# Fitting a nanobody to a flavin-dependent oxidoreductase

A tryptophan sits on a helix of this target, with small alanines a turn away and an arginine-bearing strand nearby. The protein is an LLM class flavin-dependent oxidoreductase from Gammaproteobacteria, and the binder is a nanobody whose three loops, CDR1, CDR2 and CDR3, face this patch.

Target sequence: MFRIWLTLDMNLPLGAIGEHARRAEALGCDVVTLPDVAFDALLGAQAAIQATGRVAVATSGLVCFARSPMVTAVASWNLAAISAGRFRLGLSSLVPPMLVGRFSVPWQPAPRMREYIGSLRAIFASWQDDVPLCYEG

Starting nanobody: QVQLVQSGGGLVQAGGSLRLSCAASVRTFSFYVMGWYRQAPGKQRELVADINGSGGAKYADSGKGRFTISRDNAKNTVYLQMNRLKPEDTAVYYCHAEGFLIEDGDAWGQGTQVTVSS

Structure prediction before any mutation:
């Protein structure tokens, strides 16, 4: 059986996200995804999680360069905890064209994406294993 | 990377029962949607059941009413109780964990054979 994914409209007002996620869940979708374009995908994920009880909620994809790895890690950890595992973190190094001027940050190449993911893994490992983070790298 | 170690399985007569177990090597077990898949010879791997961290479960039609997925978050373990087994349930059964960070991918157990004889 294949999973049914539904991407919410990237132009939805944040206040409408909960209702749309609940409708997607009622229709039998397995995953609701949130693009990081007009609304902040982390805030959208919070809204979707609180309006639903079963469906997985994923960012597809969260714009990495707009946030430090620690900012992303804290938000993601909290979303995983309050949703009891329904949150899934998807990342993007690309800026949607309509947002390039807003962020004033250039496209990030693949090596910087690897470093970003590595930082996230280190933070999550530290929290999972109750081990202090190494800030001297 | 989450490591999944399965136990249970084996040969059973039709109408019998088996309980599959899967232990996860992760402290934040409740952050993971756990599941059971199966693959019969010559067929694609298919979902049997999954369960989120708060206990919400979903079942495929083939095992609905006969199979029960459960989890013990204190023991980092997910279970599949299979009752009233039929020969068509014969397959390799795989434990599954959905990746929290999508780039890490999902985790799979080693698989265990379940054989139901008539």
């Amino acid at each position: 059986m294949f999973r049914i994914w539904l991407t919410l409209d990237m132009n939805l007002p944040l206040g409408a996200i909960g209702e749309h996620a609940r409708r997607a869940e009622a229709l039998g979708c397995d995953v609701v995804t949130l693009p990081d374009v007009a609304f902040d995908a982390l805030l959208g994920a919070q809204a979707a999680i609180q309006a639903t009880g079963r469906v997985a909620v994923a960012t597809s994809g969260l714009v990495c360069f707009a946030r430090s790895p620690m900012v992303t890690a804290v938000a993601s950890w909290n979303l995983a905890a309050i949703s009891a595992g329904r949150f899934r973190l998807g990342l993007s190094s690309l800026v949607p064209p309509m947002l390039v001027g807003r962020f004033s940050v250039p496209w990030q190449p693949a090596p910087r994406m690897r470093e970003y993911i590595g930082s996230l893994r280190a933070i999550f490992a530290s929290w999972q294993d109750d081990v202090p983070l190494c800030y001297e790298g | 990377q989450v490591q999944l170690v399965q136990s249970g399985g084996g040969l059973v007569q039709a109408g019998g029962s088996l309980r599959l177990s899967c232990a996860a090597s992760v402290r934040t077990f409740s952050f993971y949607v756990m599941g059971w898949y199966r693959q019969a010879p010559g067929k694609q791997r298919e979902l049997v059941a999954d369960i989120n961290g708060s206990g919400g479960a979903k079942y495929a039609d083939s095992g609905k009413g006969r199979f029960t997925i459960s989890r013990d978050n204190a023991k980092n373990t997910v279970y599949l109780q299979m009752n009233r087994l039929k020969p068509e349930d014969t397959a390799v059964y795989y434990c599954h964990a959905e990746g929290f960070l999508i780039e890490d991918g999902d985790a799979w157990g080693q698989g265990t054979q379940v054989t139901v004889s008539s």

Every structure and outcome here is computed: a score for the modelled interface decides each verdict, with no assay behind it. Each variant carries one or more swaps and is compared with the baseline, the best design so far. Swaps are always in the binder, and numbering runs sequentially along each chain rather than following an antibody scheme.

## 1. What does p.Gly56Arg do in CDR2?

Prediction: The variant is level with the baseline, so the swap is not kept.

Binder Gly56 has no consistent partner, while arginine reaches target Gly53. That extra touch appears to add little.

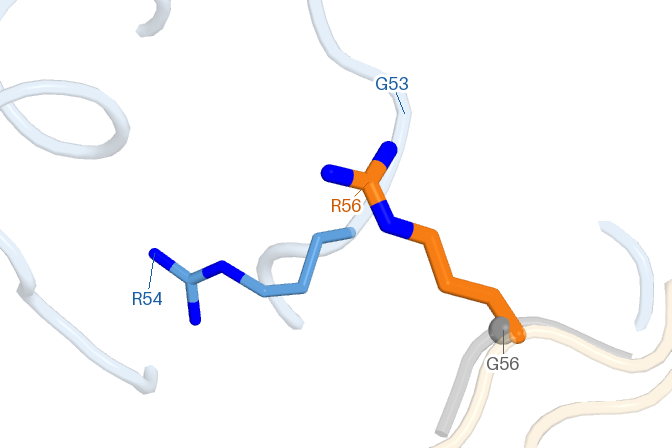
The p.Gly56Arg swap beside target Gly53 and Arg54, with the old side chain gray, the new one orange and target residues blue. The close-ups each come from a single predicted structure, whose polar contacts are dashed; the text goes by what most predictions agree on, which may be fewer bonds.

## 2. How does p.Gly99Thr affect CDR3?

Prediction: It is inferior by the score, and glycine stays.

The backbone of binder Gly99 hydrogen-bonds to target Arg88. With threonine, the nanobody cannot be placed reliably. A branched side chain may lack room here, or the loop may need a backbone shape that glycine adopts more easily.

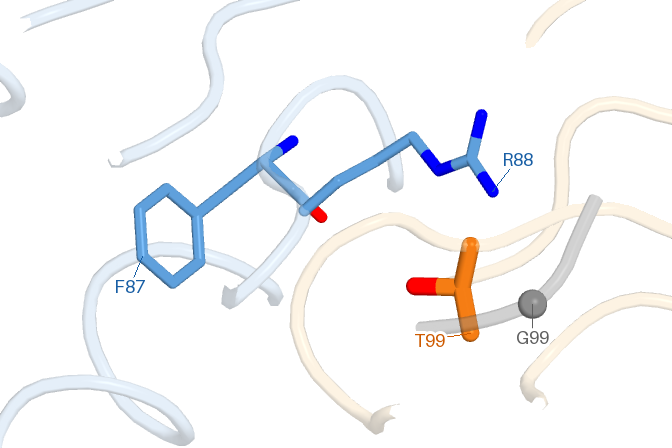
The p.Gly99Thr variant laid onto the earlier design's pose, near target Phe87 and Arg88.

## 3. What comes of p.Ser54Asp?

Prediction: The swap is predicted to stabilize the complex and enters the baseline.

Binder Ser54 only grazes target Ala84, whereas aspartate rests against it. Alanine offers no charge to pair with, so a closer fit is the likelier explanation. The gain comes even though binder Glu103 loses its hydrogen bond and packing with target Leu91.

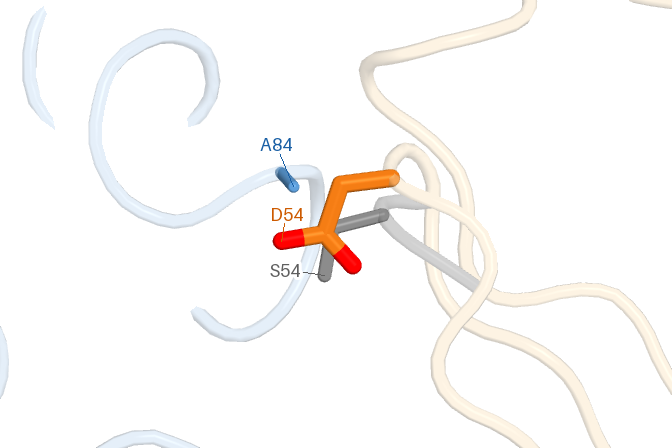
The p.Ser54Asp swap next to target Ala84.

## 4. How does p.Glu98Gln/p.Ile102Leu/p.Glu103Ile compare?

Prediction: This variant is superior by the score, and all three swaps carry forward.

Binder Gln98 gives up glutamate's salt bridge to target Arg88 but still lies against it. Binder Leu102 keeps isoleucine's contacts along target Arg88, Leu89 and Gly90, including the backbone hydrogen bond to Leu89, and also reaches Trp5. Binder Ile103 merely brushes target Ile117 and Arg121, where glutamate packed against Ile117.

Elsewhere, binder Val33 and Tyr37 meet target Arg86 and Met1, respectively. Broader nonpolar packing may explain the gain, but no single swap can claim it.

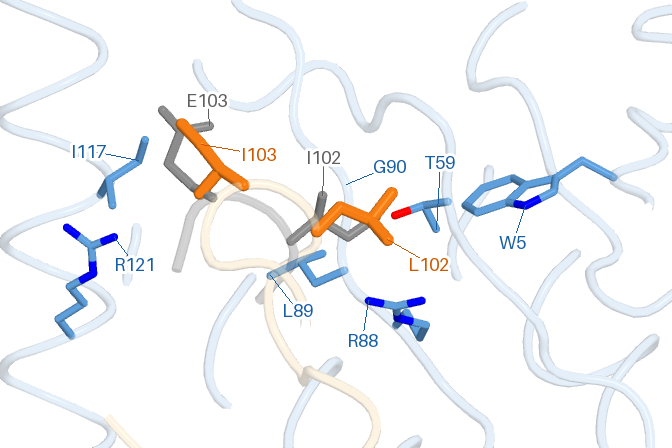
The p.Ile102Leu/p.Glu103Ile swaps among target Trp5, Arg88, Leu89, Gly90, Ile117 and Arg121.

## 5. What does p.Gly56Arg do on this baseline?

Prediction: The score is essentially unchanged, and the baseline stands.

Unlike glycine, binder Arg56 touches target Gly53, this time also hydrogen-bonding to its backbone. The bond may only repay the cost of pulling a flexible, charged side chain away from water.

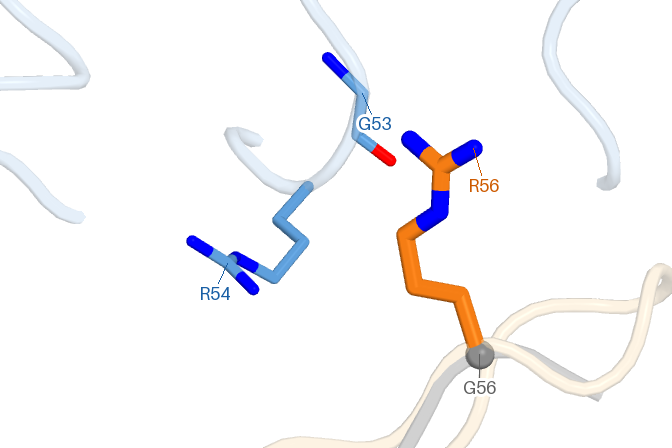
The p.Gly56Arg swap with target Gly53 and Arg54.

## 6. Where does p.Tyr32Arg/p.Gly53Arg/p.Asp54Gly lead?

Prediction: The trio is predicted to destabilize the complex greatly and is dropped.

Binder Arg32 skims target Gly85, as tyrosine did. Binder Arg53 keeps the backbone hydrogen bond to target Ala84 and adds packing there, while binder Gly54 loses most of aspartate's contact with that alanine.

In CDR1, Thr28 stops packing against target Trp77, and Phe31 leaves target Ala81. The nanobody may sit less well on the helix, though the responsible swap is unclear.

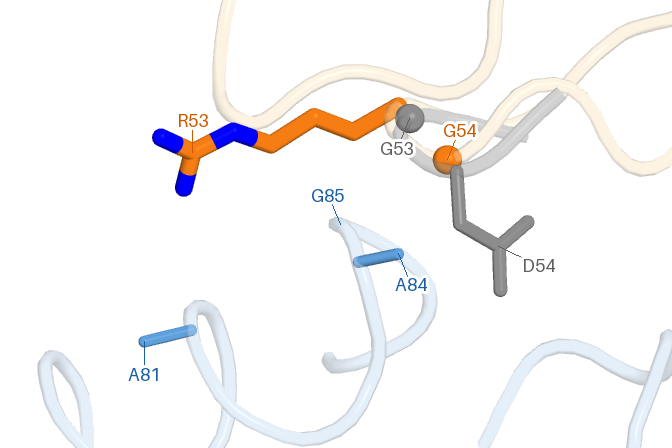
The p.Gly53Arg/p.Asp54Gly swaps near target Ala81, Ala84 and Gly85.

## 7. What happens with p.Phe31Asn?

Prediction: The result is a near tie, so phenylalanine remains.

Binder Phe31 lies across target Trp77, Ala80 and Ala81. Asparagine keeps the alanines but loses the tryptophan. Meanwhile, binder Tyr32 gains a hydrogen bond to target Gln128 and binder Phe100 reaches target Trp77, which may compensate for the missing ring.

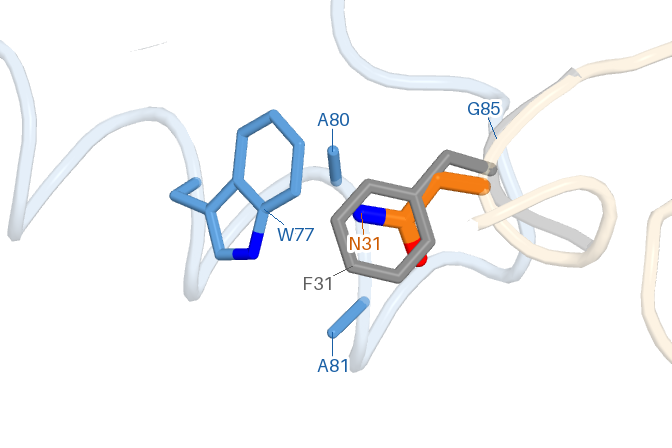
The p.Phe31Asn swap beside target Trp77, Ala80, Ala81 and Gly85.

## 8. How does p.Asp54Glu/p.Leu102Arg/p.Ile103Arg fare?

Prediction: It is far inferior by the score and goes no further.

In the baseline, binder Asp54 touches target Ala84, and binder Leu102 nestles against target Trp5 and the Leu89 strand. Binder Ile103 sits loosely by target Ile117 and Arg121. The variant has no trustworthy placement to compare. Plausibly, the new arginines suit neither the nonpolar patch nor the positive charges of target Arg88 and Arg121.

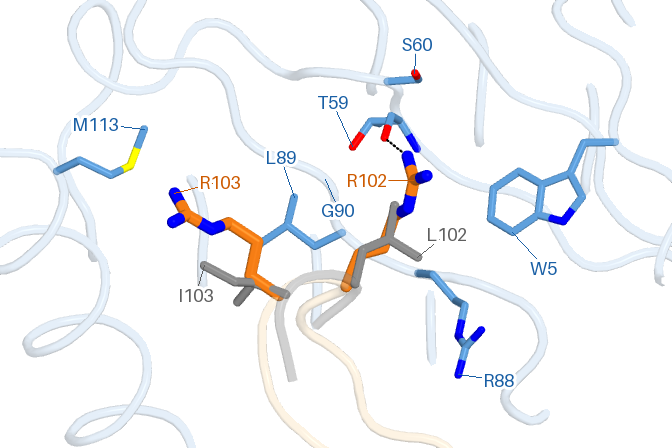
The p.Leu102Arg/p.Ile103Arg swaps with target residues including Trp5, Arg88, Leu89 and Met113.

## 9. What does p.Phe31Leu/p.Tyr32Asn do to CDR1?

Prediction: The pair is predicted to destabilize the complex, leaving the baseline in place.

Binder Leu31 holds target Trp77 but misses Ala80 and Ala81, and binder Asn32 loses tyrosine's light touch on target Gly85. Binder Thr28, Val33 and Asp54 lose packing too. Leucine is hydrophobic, but it may have the wrong shape for this helix face, although the second swap could also be responsible.

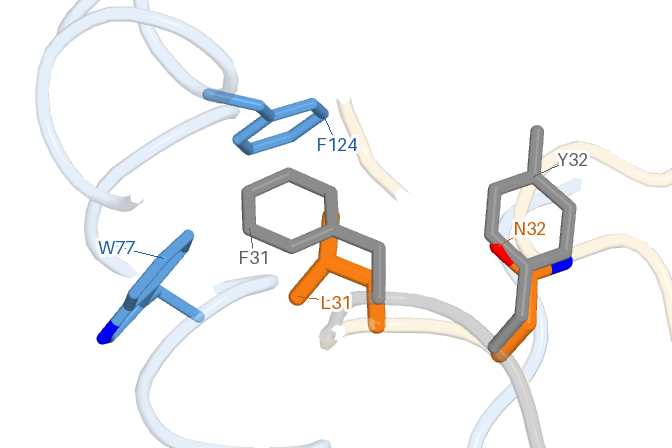
The p.Phe31Leu/p.Tyr32Asn swaps near target Trp77 and Phe124, with the old binder laid onto the new pose.

## 10. What follows from p.Gln98Asp/p.Asp106Thr?

Prediction: By the score, the variant is inferior, and neither swap is kept.

Binder Asp98 adds a salt bridge to target Arg88, while binder Thr106 loses the one aspartate made to it. Binder Gly99 and Phe100 also lose their backbone hydrogen bonds to target Arg88 and Leu89, respectively. Relocating the negative charge seems to preserve the ion pair at the expense of the loop's alignment with the strand.

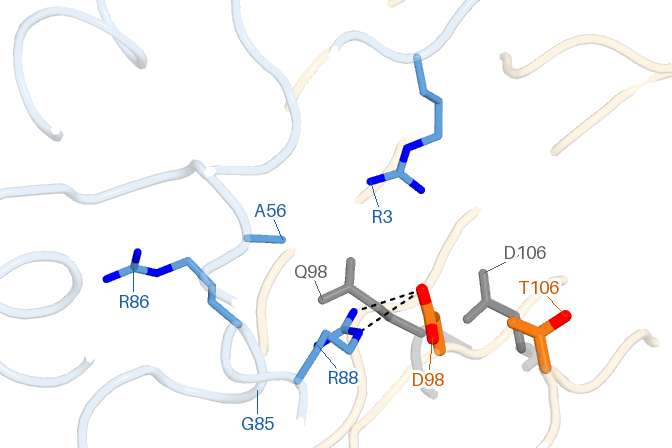
The p.Gln98Asp/p.Asp106Thr swaps around target Arg3, Arg86 and Arg88.

## 11. What is the effect of p.Thr28Pro/p.Lys58Tyr?

Prediction: Together they are predicted to stabilize the complex, making a new baseline.

Binder Pro28 gives up threonine's hydrogen bond to target Gln128, keeps Trp77 and adds Val131. Its rigid, nonpolar ring is a reasonable match for those hydrophobic side chains. Binder Tyr58 rests on target Arg54 as lysine did, but without bringing like charges together.

Binder Gln98 also gains a hydrogen bond to the backbone of target Arg86. Either swap, or both, could supply the benefit.

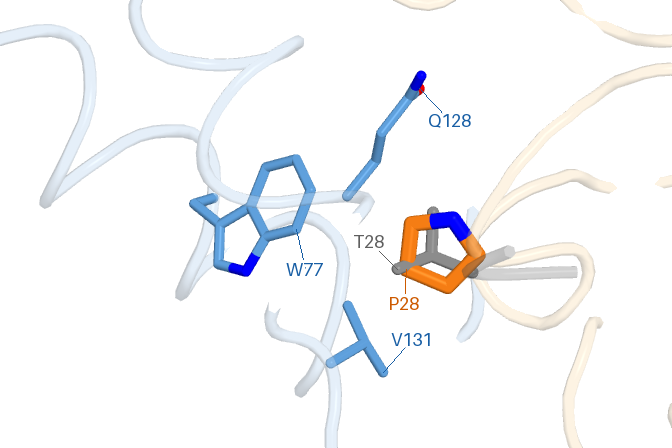
The p.Thr28Pro swap beside target Trp77, Gln128 and Val131.

## 12. How does CDR3 respond to p.Phe100Trp/p.Leu101Tyr/p.Asp104Trp?

Prediction: The variant is inferior by a wide margin and is set aside.

Binder Trp100 keeps most of phenylalanine's partners but trades target Phe87 for Trp77. Binder Tyr101 stays on target Leu89 while moving from Arg121 to Phe124. Binder Trp104 finds no lasting contact, forfeiting aspartate's salt bridge to target Arg121. Added aromatic bulk apparently cannot replace the original fit and charge pairing.

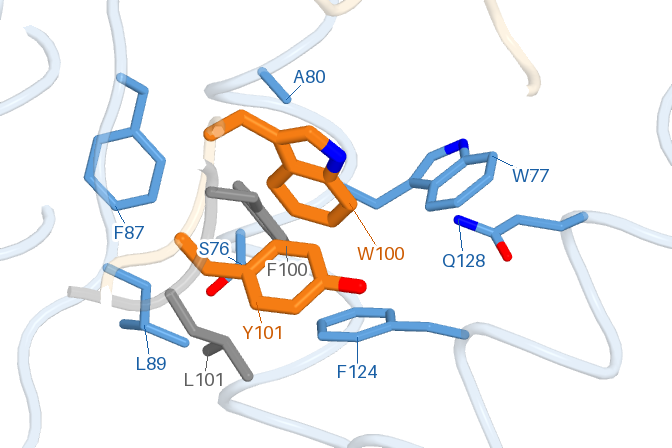
The p.Phe100Trp/p.Leu101Tyr swaps among target Ser76, Trp77, Ala80, Phe87, Leu89 and Phe124.

## 13. What about p.Asn52His/p.Gly99Asp/p.Asp104Glu?

Prediction: A large destabilization is predicted, so the baseline holds.

Binder Asn52 normally hydrogen-bonds to the backbone of target Gly53 and leans on target Arg86. Binder Gly99 and Asp104 engage target Arg88 and Arg121, respectively. The variant's position is too uncertain to read new contacts. This echoes variant 2 and casts suspicion on replacing Gly99, without clearing the other swaps.

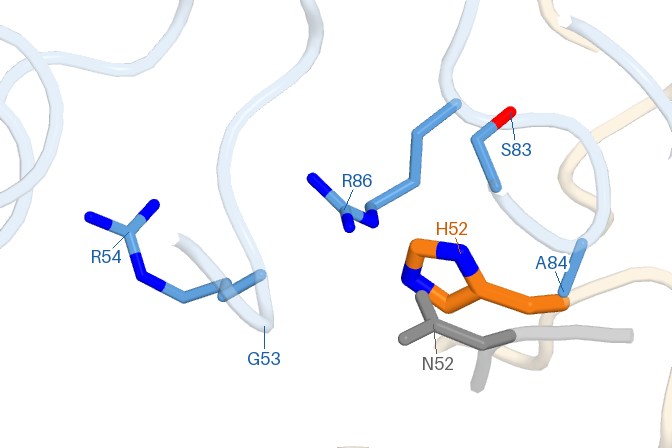
The p.Asn52His swap near target Gly53, Arg54, Ala84 and Arg86.

## 14. How does p.Gln98Asp/p.Ile103Asp turn out?

Prediction: It is inferior by the score and is not adopted.

Binder Asp98 forms salt bridges with target Arg3 and Arg88 but loses glutamine's hydrogen bonds to the target backbone at Gly85 and Arg86. Binder Asp103, like isoleucine, hardly reaches target Ile117. Binder Tyr37 also loses its bond to target Arg3, and binder Pro28 leaves target Val131.

New salt bridges do not guarantee a gain, though neither variant containing Asp98 tests it alone.

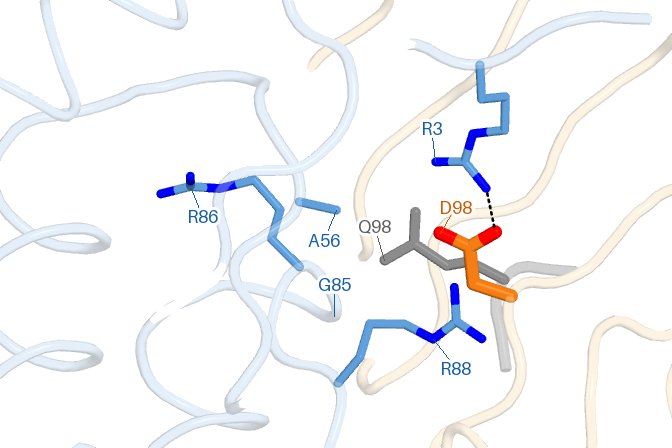
The p.Gln98Asp swap with target Arg3, Gly85, Arg86 and Arg88.

## 15. What changes with p.Phe100Tyr/p.Asp106Asn?

Prediction: These swaps are predicted to destabilize the complex sharply and are discarded.

Binder Tyr100 retains target Phe124 and the backbone bond to Leu89, and gains a hydrogen bond to Gln128. However, it leaves target Ser76, Ala80 and Phe87, perhaps because its hydroxyl is poorly suited to that largely nonpolar pocket. Neutral binder Asn106 loses the salt bridge to target Arg88. Either loss could matter.

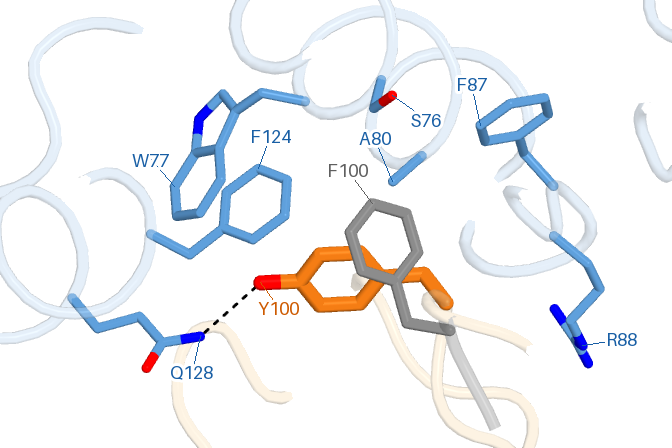
The p.Phe100Tyr swap among target Ser76, Ala80, Phe87, Phe124 and Gln128.

## 16. How does p.Phe31Trp compare?

Prediction: Tryptophan is far inferior by the score, and phenylalanine stays.

Binder Trp31 keeps target Trp77 and Ala80 but exchanges Ala81 for Phe124. Nearby, binder Pro28 comes away from target Trp77 and Val131. The larger ring appears to fit only by unseating its CDR1 neighbor.

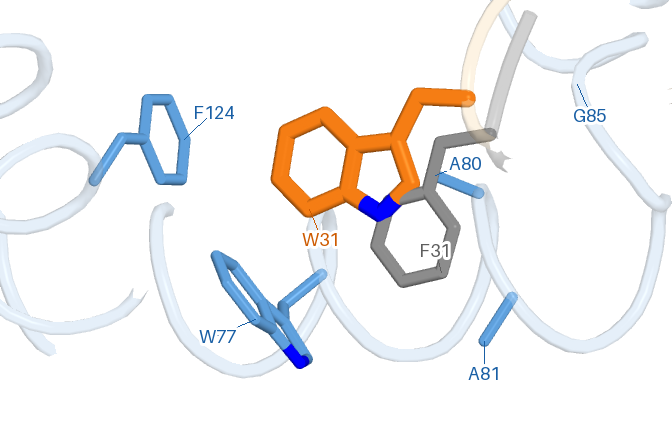
The p.Phe31Trp swap beside target Trp77, Ala80, Ala81 and Phe124.

## 17. What does p.Tyr58Trp bring?

Prediction: There is no appreciable change, and tyrosine is retained.

Either ring at binder position 58 lies against target Arg54, suggesting some latitude in size. Binder Asn52 shifts from target Gly53 and Arg86 to Ala84 with no evident net cost.

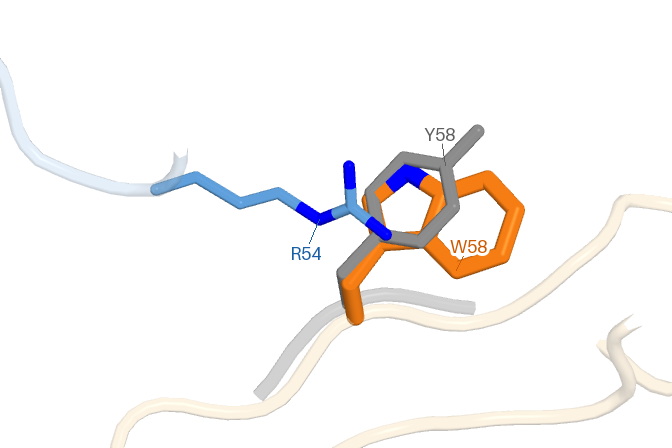
The p.Tyr58Trp swap next to target Arg54.

## 18. What happens with p.Phe31Val?

Prediction: Valine is predicted to destabilize the complex substantially and is not kept.

Binder Val31 touches target Trp77 but loses Ala80 and Ala81, and the nanobody shifts position. Binder Pro28 leaves target Trp77 and Val131, while binder Val33 leaves target Arg86.

Size alone cannot explain this, since small asparagine is tolerated. A better-fitting inference is that binder position 31 must reach target Ala81 without dislodging binder residue 28. Phenylalanine and asparagine do so, whereas the leucine, tryptophan and valine variants do not.

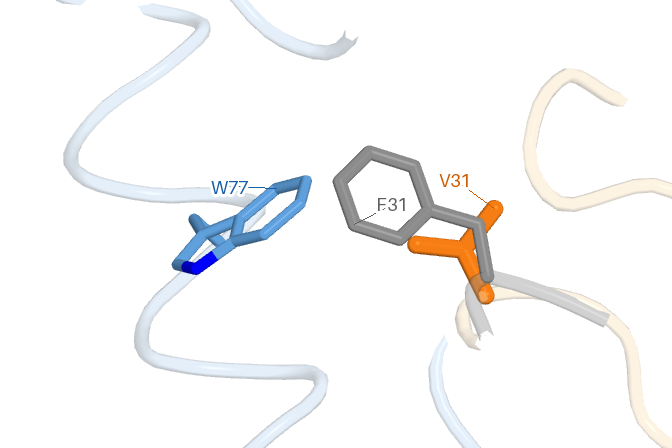
The p.Phe31Val swap near target Trp77, with the old binder laid onto the new pose.

## The resulting design

The best design overall is variant 11, which is far superior to the start by the score and has a confidently predicted interface. It carries p.Thr28Pro/p.Ser54Asp/p.Lys58Tyr/p.Glu98Gln/p.Ile102Leu/p.Glu103Ile.

Final nanobody: QVQLVQSGGGLVQAGGSLRLSCAASVRPFSFYVMGWYRQAPGKQRELVADINGDGGAYYADSGKGRFTISRDNAKNTVYLQMNRLKPEDTAVYYCHAQGFLLIDGDAWGQGTQVTVSS

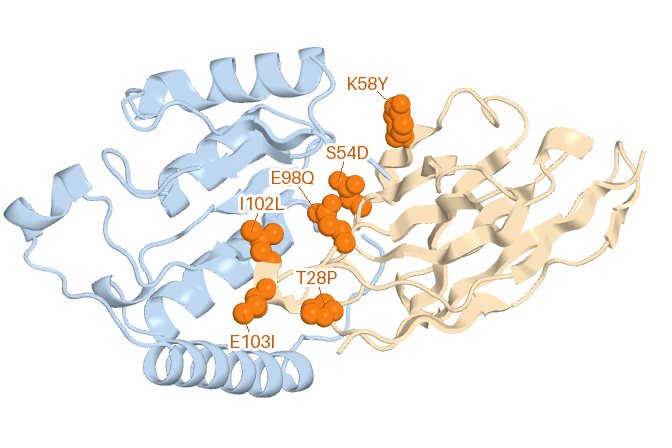
The whole final complex, with the target pale blue, the binder pale orange and side chains that differ from the start as orange spheres.

## What this target wants from a binder

The predictions favor a CDR3 that runs along the target's strand, with binder Phe100 and Leu102 hydrogen-bonding backbone to backbone with target Leu89. Their nonpolar side chains meet target Phe87 and Phe124 in the first case and Trp5 in the second. Around them, the favored binder has neutral, polar Gln98, glycine at 99, and Asp104 and Asp106 paired with target Arg121 and Arg88. Of these, only Gly99 is tested alone.

On the helix, the predictions favor binder Pro28 against target Trp77 and binder Phe31 spanning Trp77, Ala80 and Ala81, with asparagine a comparable alternative at 31. In CDR2, they favor binder Asp54 against target Ala84 and an aromatic ring at binder position 58 beside target Arg54.

They argue against replacing binder Gly99 or putting valine or tryptophan at 31. More tentatively, because the swaps come in groups, they disfavor larger rings at binder position 100, arginines at 102 and 103, aspartate at 98, and removing the acids at 104 and 106.